Student: The target is a DUF317 domain-containing protein from Streptomycetaceae: MTWASWTTRGVYSGHGGVLTEEVGPLSGDLTVHTTWADDTAQITVQYTDAADWFTMSGSPVPCSSEEESRSLHEAVVNAVRRGSAATVPAACLEPDRPAGESAAE
The starting binder is: GFKLEDYFVYEFEMRDSKGKTIKMLELVPKDKTIEIPDPPEELVKKGYRLVSVTKDENGIEHYRFQQ

The predicted pose of the binder on its target:
Amino acid sequence: MTWASWTTRGVYSGHGGVLTEEVGPLSGDLTVHTTWADDTAQITVQYTDAADWFTMSGSPVPCSSEEESRSLHEAVVNAVRRGSAATVPAACLEPDRPAGESAAE
Amino acid sequence: GFKLEDYFVYEFEMRDSKGKTIKMLELVPKDKTIEIPDPPEELVKKGYRLVSVTKDENGIEHYRFQQ
């Protein structure tokens, strides 16, 4: 069984905060948590040190490796800092590509 | 000097199924003109060492410290 979890505390959101499935926008001092398992990353947020966790909109997303999940977590933290009702960045959402459509270019 | 108020301070934690655990502080200057002394005495006194500097898409350097 292979998994990883990434947590960043103290992420003060930009104006407009982050969009969550359960309560809509969250803004302020947020903790971001990313878990990776089964080729999937799940992203949740809470007000730092609160009890409740909320699902960031756009989660879950496909994620094929531990290293990719780290890159995703960092992108999420940056998106939270920007605010504007942020959702999970789509960097990990590309489908398997046919050989003729590689990202080379 | 160093003023912590000039930085966003993040507490970063990683764990994985192999038992690896990492805890770090990440300092991100609030703007590009802020420079971090190397190393900041306040963090060194707490046992932190600078372990990486990375640059984000806006050109702002992220300083990561580990105990």
């Amino acid at each position: 069984m292979t998994w990883a979890s990434w947590t960043t505390r103290g992420v003060y959101s930009g104006h407009g905060g982050v969009l969550t499935e359960e309560v809509g926008p969250l803004s302020g001092d947020l903790t971001v948590h990313t878990t990776w398992a089964d080729d999937t990353a799940q992203i949740t947020v809470q007000y730092t040190d609160a009890a409740d966790w909320f699902t960031m909109s756009g989660s879950p997303v496909p994620c094929s490796s531990e290293e990719e999940s780290r890159s995703l977590h960092e992108a999420v933290v940056n998106a939270v800092r920007r605010g504007s009702a942020a959702t999970v960045p789509a960097a990990c959402l590309e489908p398997d590509r046919p050989a003729g459509e590689s990202a080379a270019e | 000097g160093f003023k912590l108020e000039d930085y966003f301070v993040y507490e970063f934690e990683m764990r994985d199924s192999k038992g690896k655990t990492i805890k770090m502080l990440e300092l991100v200057p609030k703007d590009k003109t802020i420079e971090i002394p190397d190393p900041p005495e306040e963090l060194v006194k707490k046992g932190y060492r600078l372990v990486s500097v990375t640059k984000d898409e806006n050109g702002i350097e992220h300083y990561r410290f580990q105990q």

Tutor: All structures and binding changes here are computed predictions, not laboratory measurements.

Student: Does R15->L/T33->N retain, exceed or fall short of the starting design's binding?

Tutor: It is predicted to fall far short. The binder's R15 lies against target W3 and pairs its backbone with target S5, while T33 has no stable contact. The variant cannot be placed reliably, and neither mutation can be blamed separately.

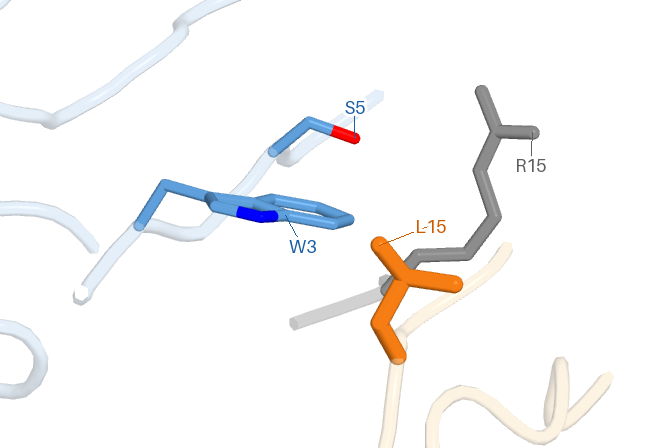
R15->L overlaid on the parent's pose near W3 and S5, with the old side chain gray, the new one orange and target residues blue. These views use one predicted model apiece and draw its polar contacts as dashes; only those that persist from model to model count as bonds in the text.

Student: How does E13->D/D56->N fare against the parent?

Tutor: Far worse in the prediction. Binder E13, in the first strand, hydrogen-bonds backbone to backbone with target T7, and D56 has no regular partner. The modelled binding mode becomes uncertain.

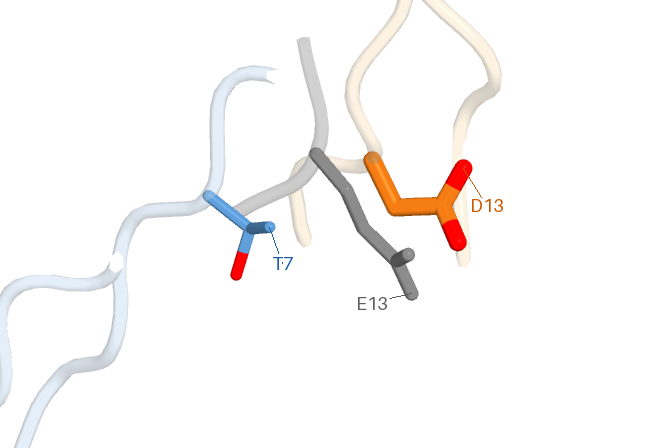
E13->D overlaid on the parent's pose beside target T7.

Student: Is E13->D worth making by itself?

Tutor: Probably not; predicted binding falls sharply, again without a dependable pose. Aspartate keeps the charge but is shorter and less suited to strands, which might unsettle the pairing with T7 in this parent.

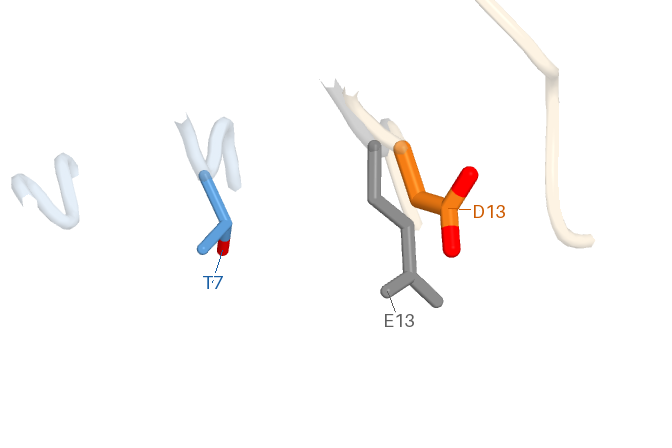
E13->D beside target T7.

Student: What does E13->D/R64->H do to the strength of the complex?

Tutor: It is predicted to weaken it. Binder R64 only grazes target E74 in the parent. The variant's placement is too uncertain to show what histidine does, and E13->D alone could account for the loss.

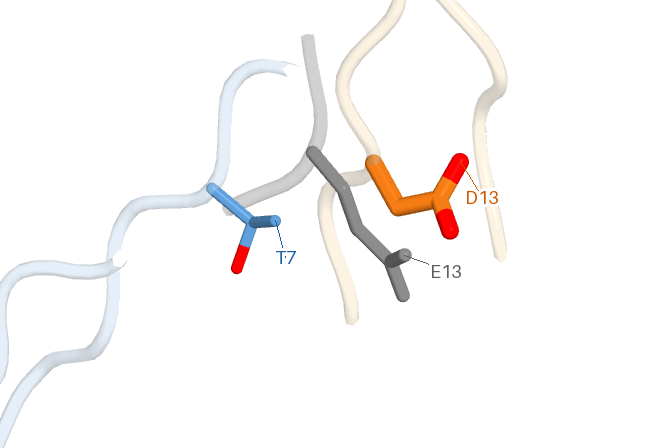
E13->D overlaid on the parent's pose next to target T7.

Student: Does E13->A/E57->N match the parent's binding?

Tutor: It is expected to fall well short. Alanine trims the residue paired with T7, and asparagine removes the charge behind binder E57's salt bridge to target R82. Either could matter, and no trustworthy pose emerges.

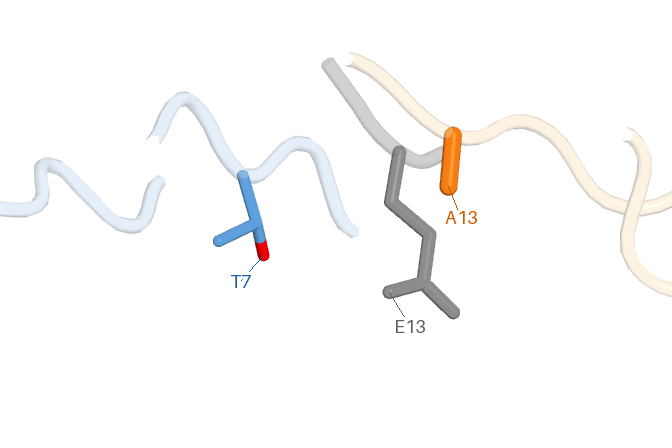
E13->A overlaid on the parent's pose beside target T7.

Student: How does Y10->S compare?

Tutor: It fares better in the prediction and becomes the parent. Binder Y10 packs against target G10, V11 and R81, and hydrogen-bonds to R81. Serine gives up the packing but still bonds to R81 and adds a hydrogen bond to G10's backbone, which may help secure this end of the strand.

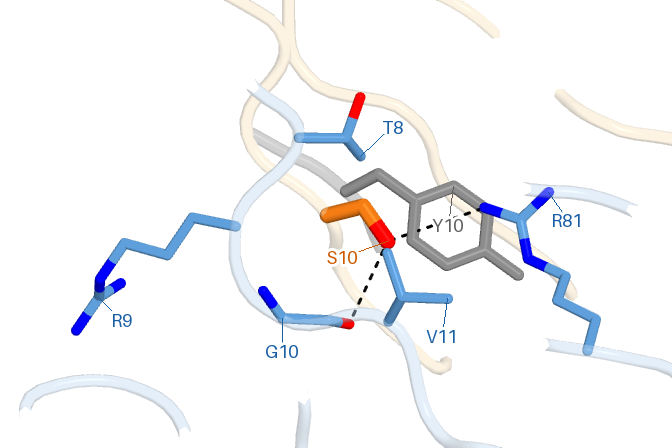
Y10->S among target T8, R9, G10, V11 and R81.

Student: Would F8->M/D16->G be worthwhile?

Tutor: Probably not; a large drop in binding is predicted. Binder F8 rests on target Y12, a contact methionine does not hold. Binder D16 packs against target A4 and E66, whereas glycine only brushes W3 and A4. A new salt bridge from binder K20 to E66 apparently cannot compensate. Lost packing or glycine's flexibility could be responsible.

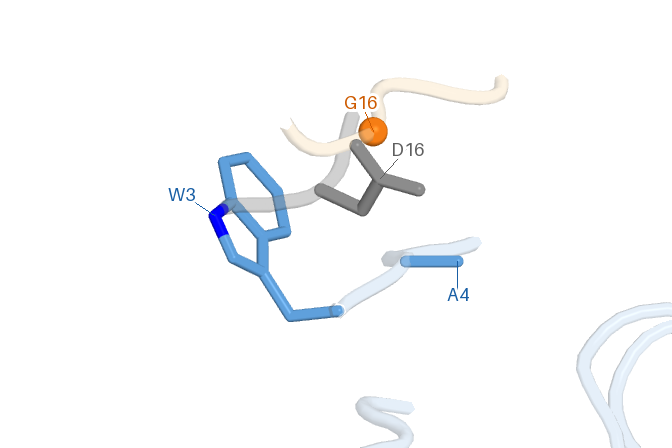
D16->G near target W3 and A4, with the parent overlaid on the new pose.

Student: What does E13->D/R15->N do to the complex?

Tutor: Nothing notable to its predicted strength, so the parent stays. Binder D13 keeps the backbone pairing with T7, and N15 preserves both the packing on W3 and the pairing with S5. Aspartate is therefore tolerable in this setting, perhaps because of S10 or N15.

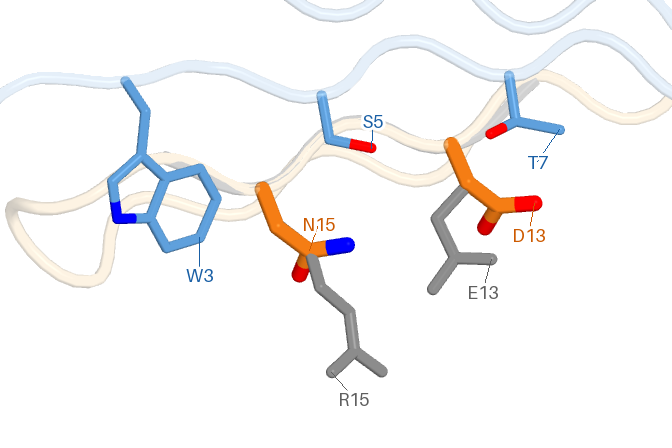
E13->D/R15->N alongside target W3, S5 and T7.

Student: Does D16->S retain the parent's binding?

Tutor: It is predicted to retain it, and is not carried forward. Serine still sits against target A4 but loses the contact with E66, along with the closeness of like charges. Lost packing and relieved repulsion may cancel out.

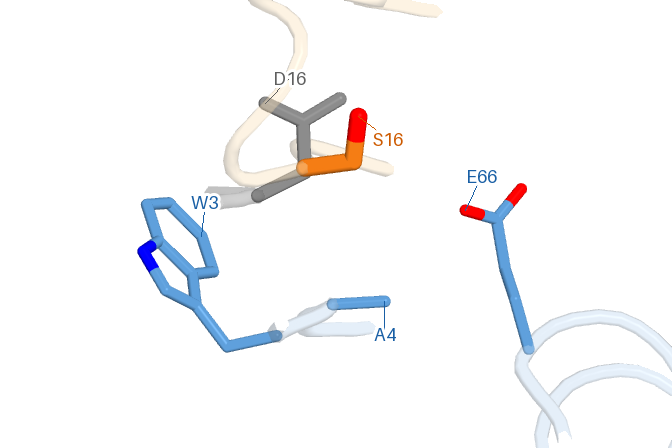
D16->S near target W3, A4 and E66.

Student: And how does D16->S/S17->V fare?

Tutor: Much worse, with no reliable pose predicted. Binder S17, in the loop after the first strand, nestles against target T2 and W3 and hydrogen-bonds with W3's backbone. Since D16->S alone is neutral, valine is the likely cause: it is branched and has no hydroxyl.

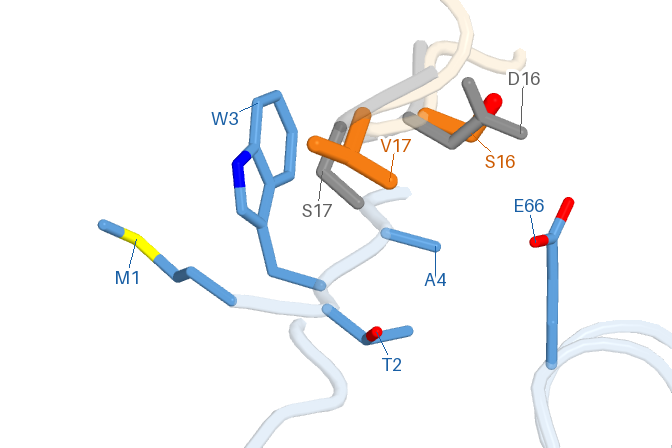
D16->S/S17->V near target M1, T2, W3, A4 and E66.

Student: Is E57->D worth trying?

Tutor: Not for binding; no real change is expected, so E57 stays. The shorter aspartate loses the salt bridge to target R82, which suggests that bridge contributes little here.

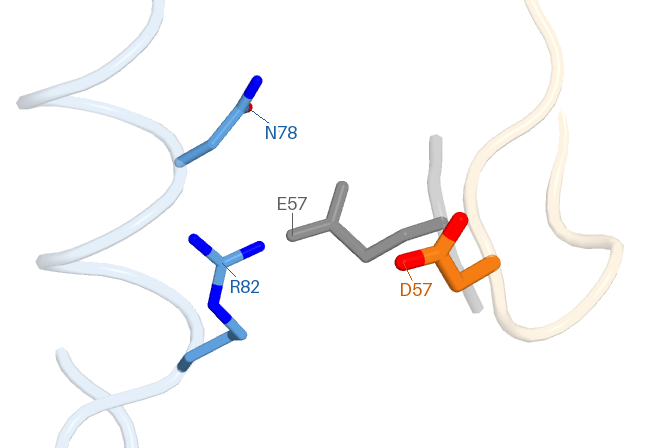
E57->D near target N78 and R82.

Student: What does S17->P do to the strength of the complex?

Tutor: It weakens it greatly in the prediction, leaving the pose unresolved. Proline has neither a hydroxyl nor a backbone NH, and it constrains the loop, so it probably cannot reproduce serine's bonding to target W3.

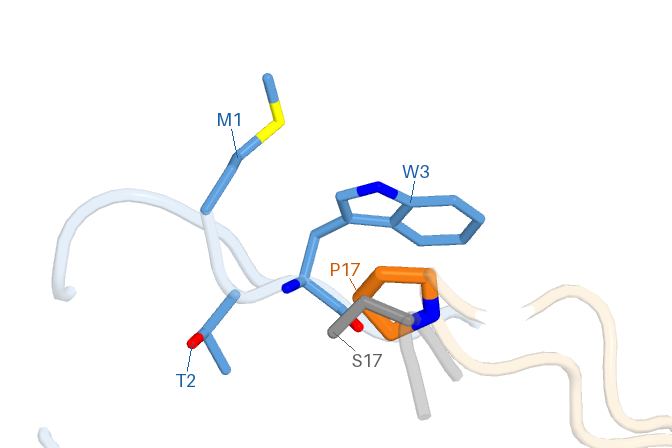
S17->P near target M1, T2 and W3.

Student: Does F12->L/P37->Y exceed the parent's binding or fall short?

Tutor: It is predicted to exceed it, and both mutations are carried forward. Binder F12 packs against target W6 and H73, while leucine only lightly touches W6, T7, T8 and H73. Position 37 makes no lasting target contact before or after. The contacts do not explain the gain, and neither mutation can take the credit alone.

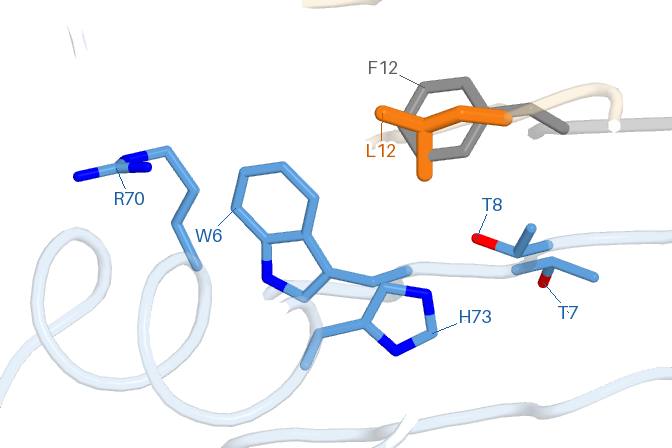
F12->L among target W6, T7, T8, R70 and H73.

Student: How does S17->Q/N58->L fare?

Tutor: Far worse, as modelled. Glutamine keeps serine's contacts with T2 and W3, and binder position 58 has no steady partner either way. Elsewhere, binder S10 loses its bond to G10's backbone and D16 its packing on E66. The strand may sit differently, but the cause is unclear.

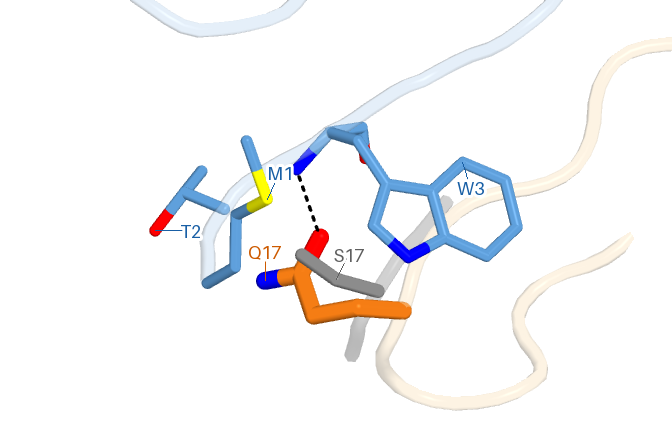
S17->Q near target M1, T2 and W3.

Student: Is E11->Y/E13->Q worth making?

Tutor: Probably not; predicted binding drops steeply. Binder E11 and E13 pair their backbones with target R9 and T7. Tyrosine and glutamine merely skim that strand, and S10's bond to G10 also disappears. Side chains apparently influence backbone pairing, and losing negative charge near R9 may contribute.

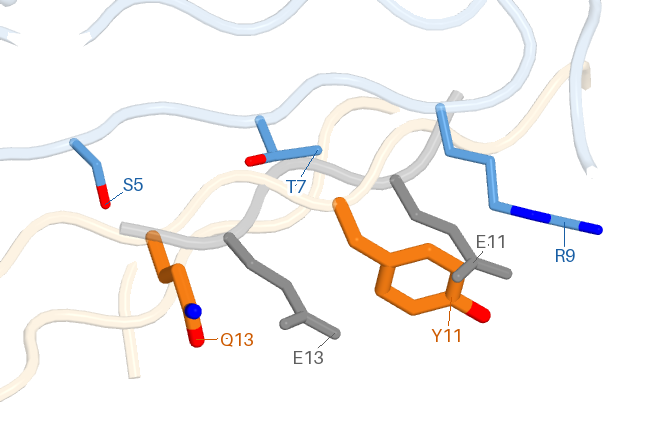
E11->Y/E13->Q alongside target S5, T7 and R9.

Student: What does S10->W/M14->W do to the complex?

Tutor: It is predicted to strengthen it, making this the new parent. Binder W10 trades serine's hydrogen bonds for packing against target T8, V11, V77 and R81. Binder W14 packs on W6 and E66, as methionine does, and adds a hydrogen bond to E66, plausibly through its ring NH. Binder E11 gains packing and a salt bridge with R9, and L12 settles against T8, while D16's packing on E66 and binder E26's salt bridge to R81 are lost. Broader coverage by the large rings may explain the gain, though their contributions cannot be separated.

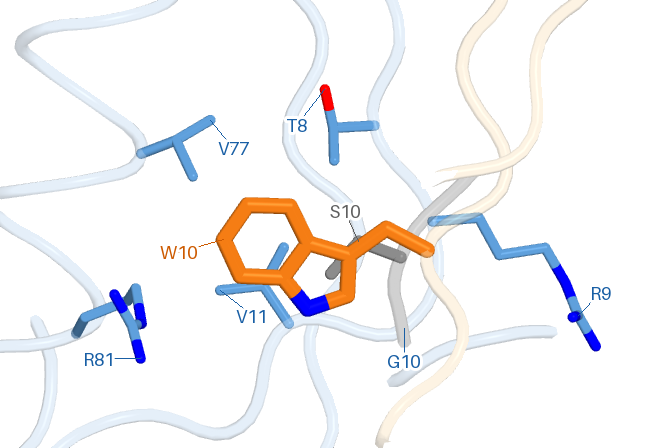
S10->W among target T8, R9, G10, V11, V77 and R81.

Student: Which design is best overall?

Tutor: That one, carrying Y10->W/F12->L/M14->W/P37->Y relative to the start. It has a confidently modelled interface and far better predicted binding: GFKLEDYFVWELEWRDSKGKTIKMLELVPKDKTIEIYDPPEELVKKGYRLVSVTKDENGIEHYRFQQ

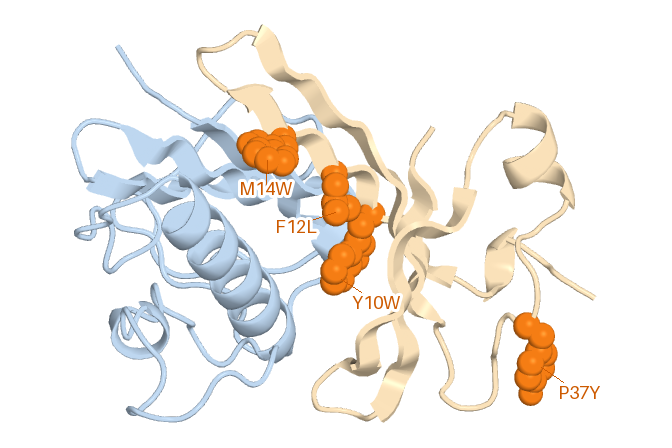
The final complex, with the target pale blue, the binder pale orange and the changed side chains as orange spheres.

Student: So what does this target want from a binder?

Tutor: The predictions favor a strand that pairs with the target's own: binder positions 11, 13 and 15 with target R9, T7 and S5, followed by serine at 17 against W3. Glutamate is the safest choice at 11 and 13, while 15 can be arginine or, alongside D13, asparagine.

They also favor tryptophans at 10 and 14, introduced together, which reach target V11, V77 and R81, and W6 and E66, respectively. Serine also beats tyrosine at 10. Leucine suits 12, at least with Y37, and F8 covers target Y12. Around the edge, binder D56 and H62 meet R81, E57 meets R82, and R64 meets E74, though the E57 bridge looks dispensable in an earlier parent, as does D16's charge.

The predictions argue against proline or valine at 17 and against changing both strand glutamates together. They also urge caution with aspartate or alanine at 13, leucine at 15, and the pairs F8->M/D16->G and S17->Q/N58->L.